User: The target is the HMA domain of the cadmium, zinc and cobalt-transporting ATPase from Bacillus subtilis.

Target sequence: VKQEYVLDGLDCSNCARKIENGVKGIKGINGCAVNFAASTLTVSADGKEEQWVTNKVEKKVKSIDPHVT

Starting nanobody, numbered sequentially along the chain: QVQLQESGGGLVQPGGSLRLSCAASGFTFSDYLMSWVRQAPEKGLEWVSTIRRKRDRTYYKDSVKGRFTVSRDNAKNTLYLQMNSLKPEDAAQYYCARARFALYVYGPRNYDLRGQGTQVTVSS

The predicted pose of the binder on its target:
């Protein structure tokens, strides 16, 4: 499955890089890209359900930068 | 206690305009990314527009870009959707929705709260 998320509160390009790298490290995630200028996160996770991906990404993003929603 | 209440729907002719409002209560409105979604007969919920907490970024479904404008007034806990140049395909029940985490373009499951909706009808 492929999902696109809006990252509300993403104010820093280093934070964007940390989020991208952290999400890429989640087992089951095939690909991840953060577009800092658009404040979006695109995630690919073959064989995973949308809600599973959303829950994992949300937890990871909040652990890296709790200001991002 | 926590609720969203939409208003401003109605009947308009093609090319007409409507302004929808969504009053939020029971939660800290300014802490949430907010979206408009809509549902037409025989269709699932369709994402329309999203605005970030600080109003600095707005996002639109391609078919409404240039015609719809989302805005918010955090002091009044109110979300707005200005709809111009309305087309028959825009007719739907419109809901405001509180995002749990972020926009998910093809699914409503990223929203943990929505109102009862307000009907928009476009006919000549």

Expert: All structures and binding outcomes here are computed predictions, not assay measurements.

User: With R52N+R57H+Y104F, would the binder hold the target more firmly?

Expert: Yes, more firmly, by prediction. The start has no reliable placement, whereas this variant settles into one. In CDR2, N52 hydrogen-bonds to target D8 and H57 rests against target A38. In CDR3, F104 pairs backbones with target E4 and also touches target Y5, V6 and T40. No single mutation can take the credit, and all three enter the working design.

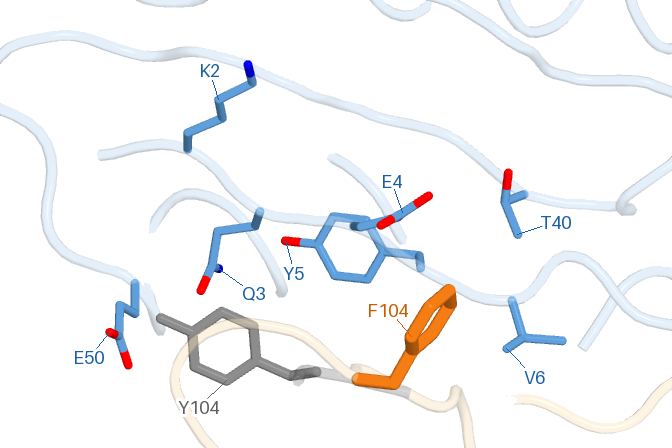
Y104F near target E4, Y5, V6 and T40, with the old side chain gray, the new one orange and target residues blue. In every panel, a dashed line is a polar contact in that particular model; the discussion ignores those that don't recur across predictions.

User: What does A102F do to binding?

Expert: Nothing notable; predicted binding holds steady. Binder A102 has a backbone hydrogen bond with target V6, while phenylalanine only grazes target V6 and T69. Gains elsewhere, such as binder H57 bonding to the backbone of target A37, may offset that loss. The working design keeps alanine.

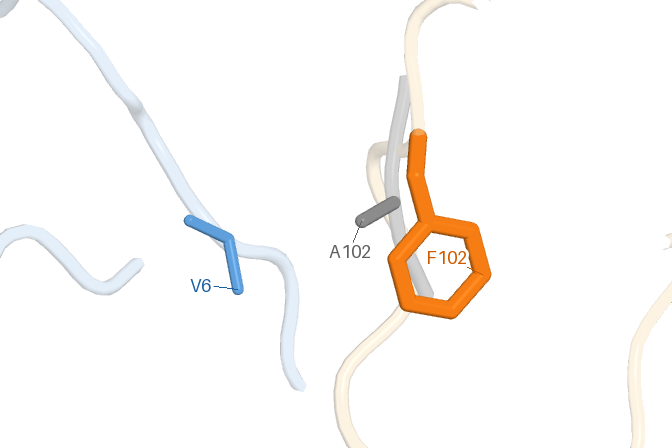
A102F beside target V6.

User: Imagine the working design with only Y106L changed. How would its affinity compare?

Expert: Its predicted affinity is much higher. Binder Y106 leans on target K2, but leucine lies against target E4 and V6 and pairs backbones with E4. The pose shifts, so binder F104 pairs with target V6, while binder L103 reaches target V57 and bonds through its backbone to target E58. The smaller side chain plausibly lets CDR3 align better along the target strand. Y106L is carried forward.

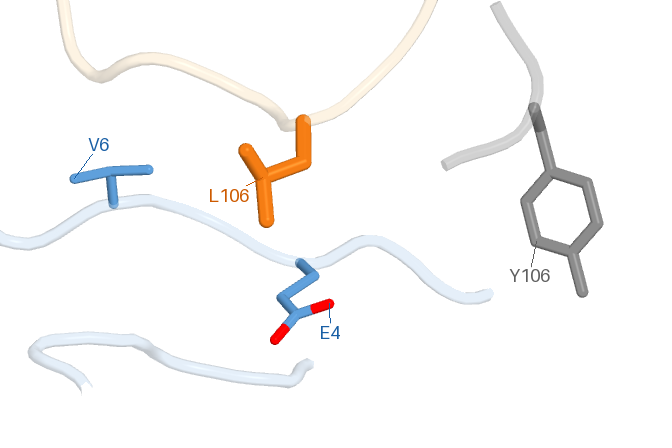
Y106L with target E4 and V6, the old binder laid onto the new pose.

User: Would R53Y+H57I+V105S give a firmer hold?

Expert: No, the predicted hold is far weaker, with no dependable pose. In the working design, R53 forms a salt bridge with target D8, H57 hydrogen-bonds to target S39, and V105 sits against target Q3 and Y5. Losing the charge, the polar ring or the nonpolar contact could each matter, but this trial cannot separate them. None is kept.

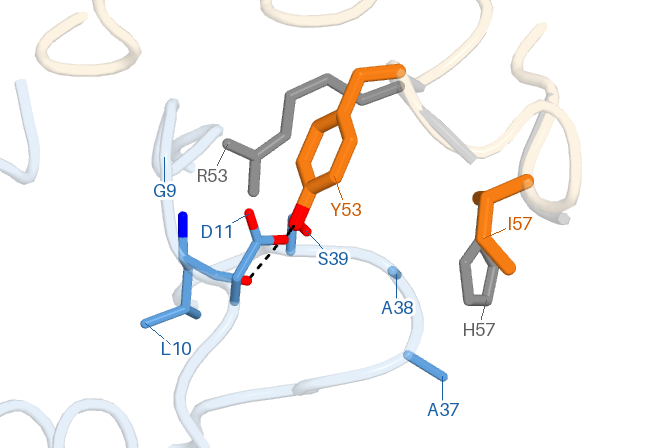
R53Y+H57I near target G9, D11, A38 and S39, the old binder laid onto the new pose.

User: How does V105L affect binding?

Expert: It greatly weakens predicted binding. Whereas valine contacts target Q3 and Y5, leucine moves to target E4 and V6 and pairs backbones with E4. In this shifted pose, binder H57 loses target S39 and binder L103 loses target Y5. The longer side chain seems to push this version of the loop out of register. Valine stays.

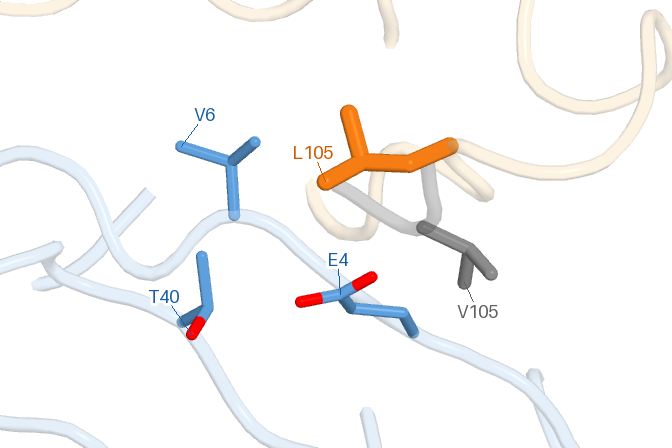
V105L with target E4, V6 and T40, the old binder laid onto the new pose.

User: Picture a version carrying N52S+A102L+R109D. How does its affinity compare?

Expert: It is predicted to be far lower, and no convincing placement emerges. The mutations replace binder N52, which hydrogen-bonds to target D8, binder A102, which skims target E58, and binder R109, which forms a salt bridge with target E50. Any of them could be responsible, and the working design is unchanged.

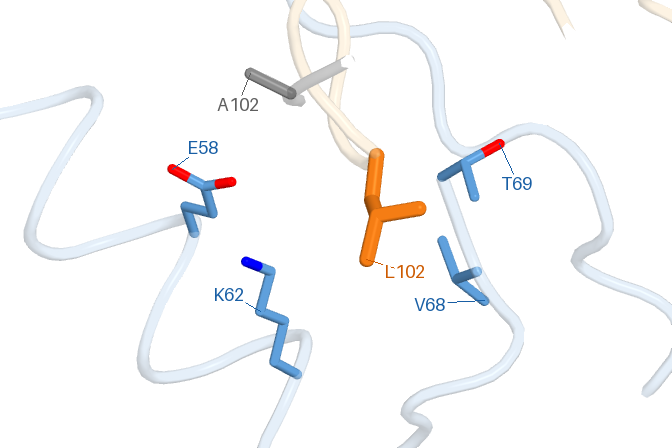
A102L near target E58, K62, V68 and T69.

User: Would the binder grip more firmly with V105L+P108G?

Expert: Yes, it is predicted to. L105 keeps valine's contacts with target Q3 and Y5 and adds target E50, although binder R109 loses its salt bridge there. Neither proline nor glycine at 108 makes lasting contact with the target. Since V105L alone fares badly, glycine probably gives the loop the freedom to seat leucine. Both mutations join the working design.

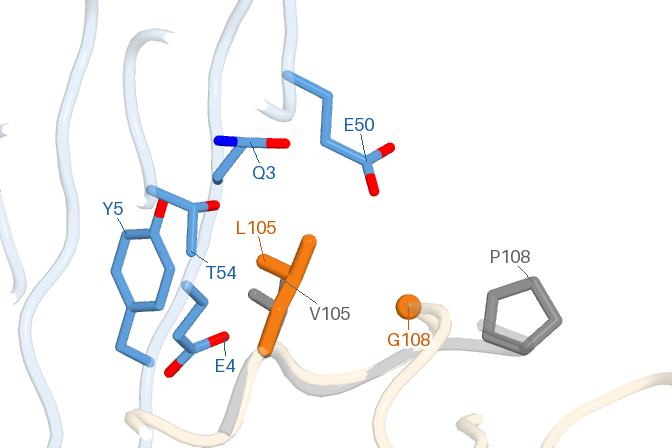
V105L+P108G with target Q3, Y5, E50 and T54.

User: What happens to binding with A102L+F104Y+L105N?

Expert: It weakens sharply in the prediction. L102 presses against target K62 and T69, where alanine makes little contact, and Y104 retains the backbone pairing with target V6. N105 stays on target Y5 but trades leucine's other packing for hydrogen bonds to target Q3 and T54. Meanwhile, binder R53 and H57 lose their bonds to target T69 and S39. The blame cannot be divided, and the set is dropped.

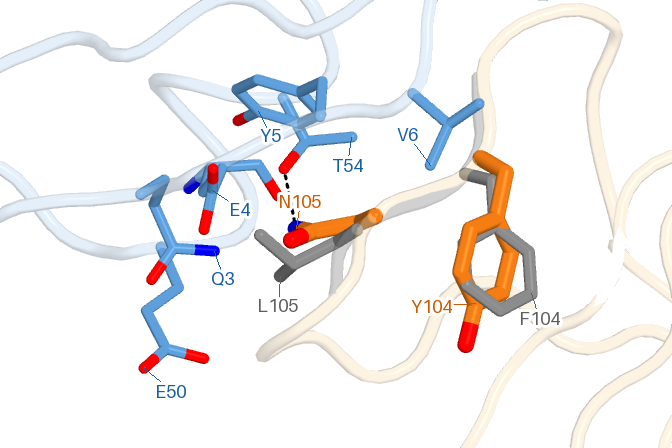
F104Y+L105N with target Q3, Y5, V6 and T54.

User: Suppose R109D is the only difference. How does affinity compare?

Expert: Modelled affinity is higher. Neither residue at 109 contacts the target steadily, so direct contacts don't explain it, though binder Y59 gains a hydrogen bond to the backbone of target S39. An indirect effect on loop shape or charge is possible. The working design takes R109D.

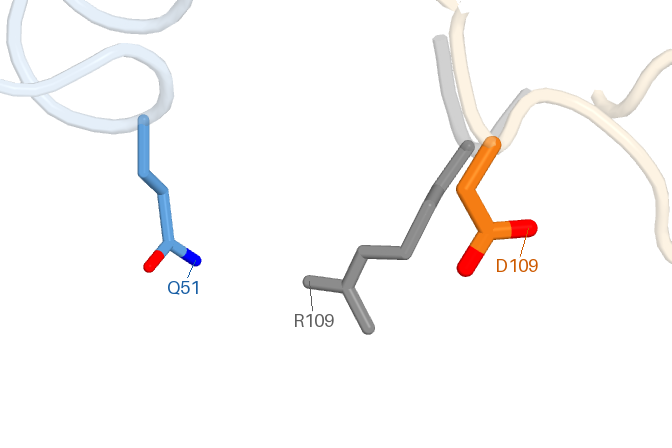
R109D with target Q51.

User: Would L103T make the hold firmer?

Expert: No, it is expected to be less firm. Leucine nestles against target Y5, V57 and E58. Threonine keeps Y5 and E58, even adding a hydrogen bond to the latter, but no longer reaches V57. Nonpolar reach appears to be worth more here than the extra bond, so leucine stays.

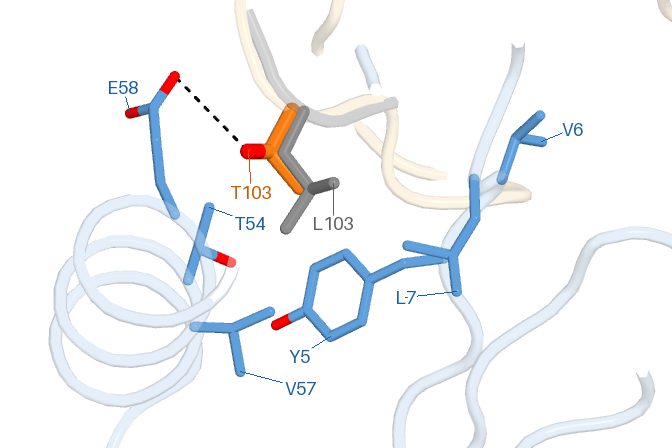
L103T among target Y5, V57 and E58.

User: What does N52S+F104Y+L106E do to binding?

Expert: It weakens computed binding greatly. S52 merely brushes target D8, without asparagine's hydrogen bond. The pose shifts, and Y104 leaves target V6 to bond with target E50 and T54. E106 loses leucine's hold on target E4 and V6, perhaps because E4 shares its negative charge. The individual effects are unresolved, and nothing is carried forward.

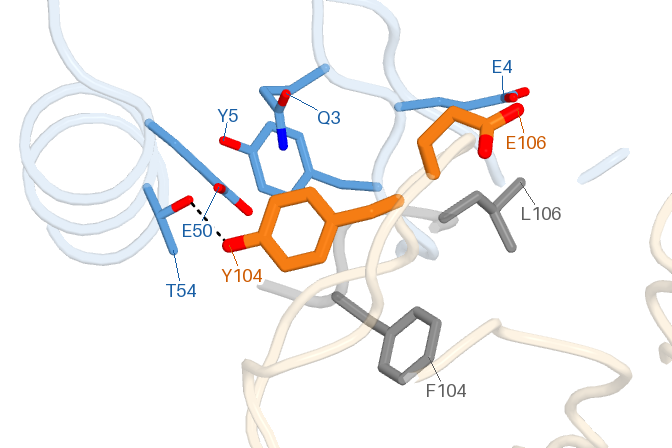
F104Y+L106E with target Q3, E4, E50 and T54, the old binder laid onto the new pose.

User: Imagine H57R+L105N on the working design. Where would its affinity fall?

Expert: Far lower, according to the prediction. R57 still touches target A38 and bonds to the backbone of target A37, but lacks histidine's contacts with target S39. N105 replaces packing against target Q3 and E50 with hydrogen bonds, and binder Y59 also loses its bond to target S39. Neither mutation is adopted.

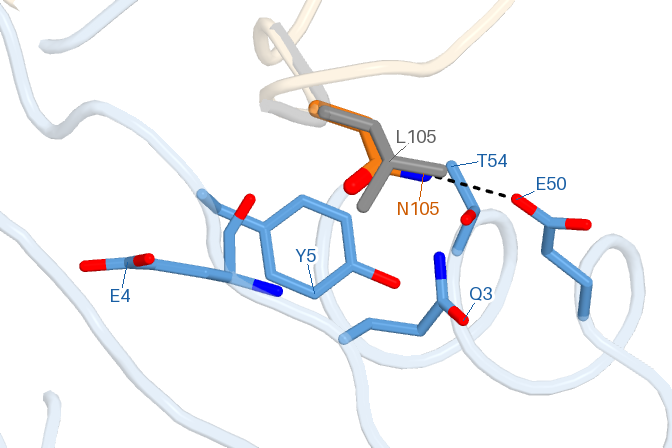
L105N with target Q3, Y5 and E50.

User: With A102L+F104Y, would the binder hold on more tightly?

Expert: No, much less tightly in the model. Unlike alanine, L102 lies against target Y5, V57 and E58, the patch binder L103 normally occupies. Y104 gives up the backbone pairing with target V6 and hydrogen-bonds to target Q3 and E50. This suggests that the loop slips along the strand, though either mutation might drive it. The working design stands.

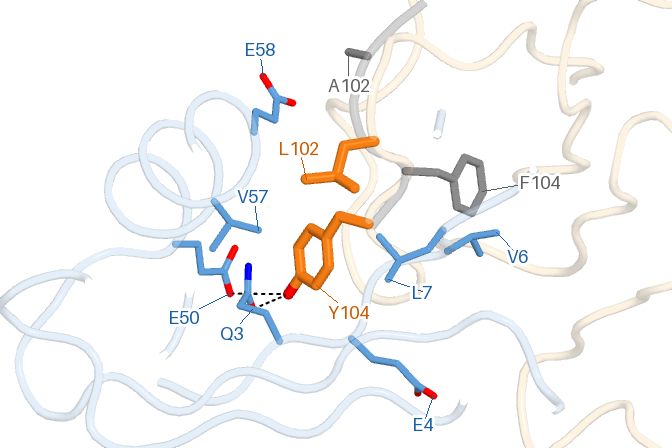
A102L+F104Y with target Q3, V6, E50, V57 and E58.

User: What is the effect of L105G on binding?

Expert: Predicted binding is much weaker. Leucine covers target Q3, Y5 and E50, while glycine scarcely meets target E4 and Y5. Binder Y59 also loses its bond to target S39. Removing the side chain probably leaves this patch uncovered and loosens the loop, so leucine is retained.

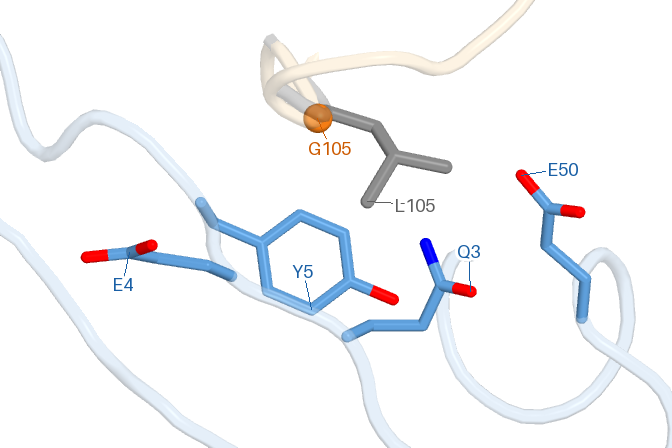
L105G with target Q3, E4, Y5 and E50.

User: Consider a version differing only by L105N. How does its affinity compare?

Expert: Predicted affinity is slightly lower. Asparagine keeps the contact with target Y5 and hydrogen-bonds to target Q3 and E50, which may largely repay the lost packing. Binder Y59 again loses its bond to target S39, and the working design keeps leucine. Because H57R+L105N fares far worse, H57R likely accounts for much of that pair's decline.

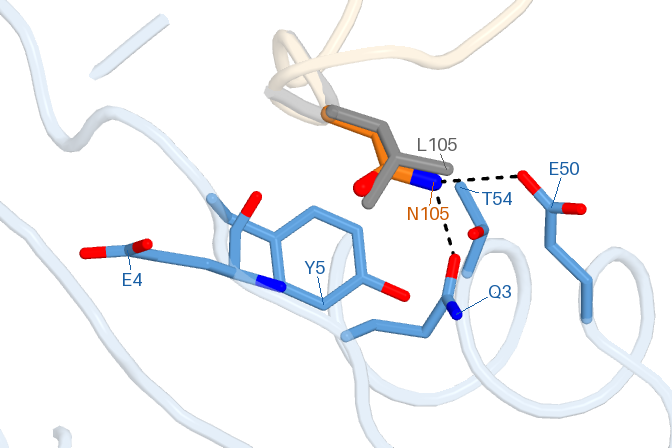
L105N beside target Q3, Y5, E50 and T54.

User: Which design comes out best, and what does this target want from a binder?

Expert: The best carries R52N+R57H+Y104F+V105L+Y106L+P108G+R109D. It is predicted to bind far better than the start, with a confidently modelled interface.

Its sequence: QVQLQESGGGLVQPGGSLRLSCAASGFTFSDYLMSWVRQAPEKGLEWVSTINRKRDHTYYKDSVKGRFTVSRDNAKNTLYLQMNSLKPEDAAQYYCARARFALFLLGGDNYDLRGQGTQVTVSS

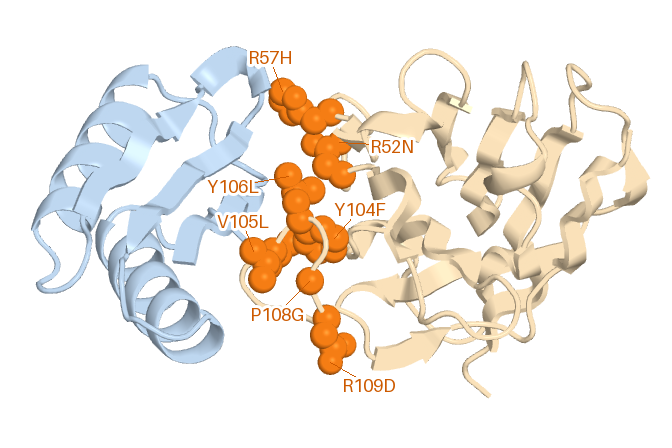
The whole final complex, with the target pale blue, the binder pale orange and side chains that differ from the start as orange spheres.

The predictions favor a CDR3 that runs along the target's first strand, with binder F104 and L106 pairing backbones with target V6 and E4. Nonpolar side chains support that pairing: binder L103 covers target Y5, V57 and E58, and binder L105 covers target Q3, Y5 and E50. Leucine at 105 is favored only alongside glycine at 108, and in that setting aspartate is preferred to arginine at 109, for unclear reasons.

In CDR2, they favor polar partners: N52 and positively charged R53 for target D8, and H57 and Y59 for target A38 and S39. Binder L33 adds packing against target V6 and D8. Apart from H57, these roles rest on modelled contacts or combined mutations, with no isolating comparison.

The predictions disfavor threonine at binder position 103, glycine at 105, tyrosine at 106, the pair A102L+F104Y and probably arginine at 57. Extra side-chain hydrogen bonds do not make up for lost nonpolar packing or disrupted strand pairing in these variants.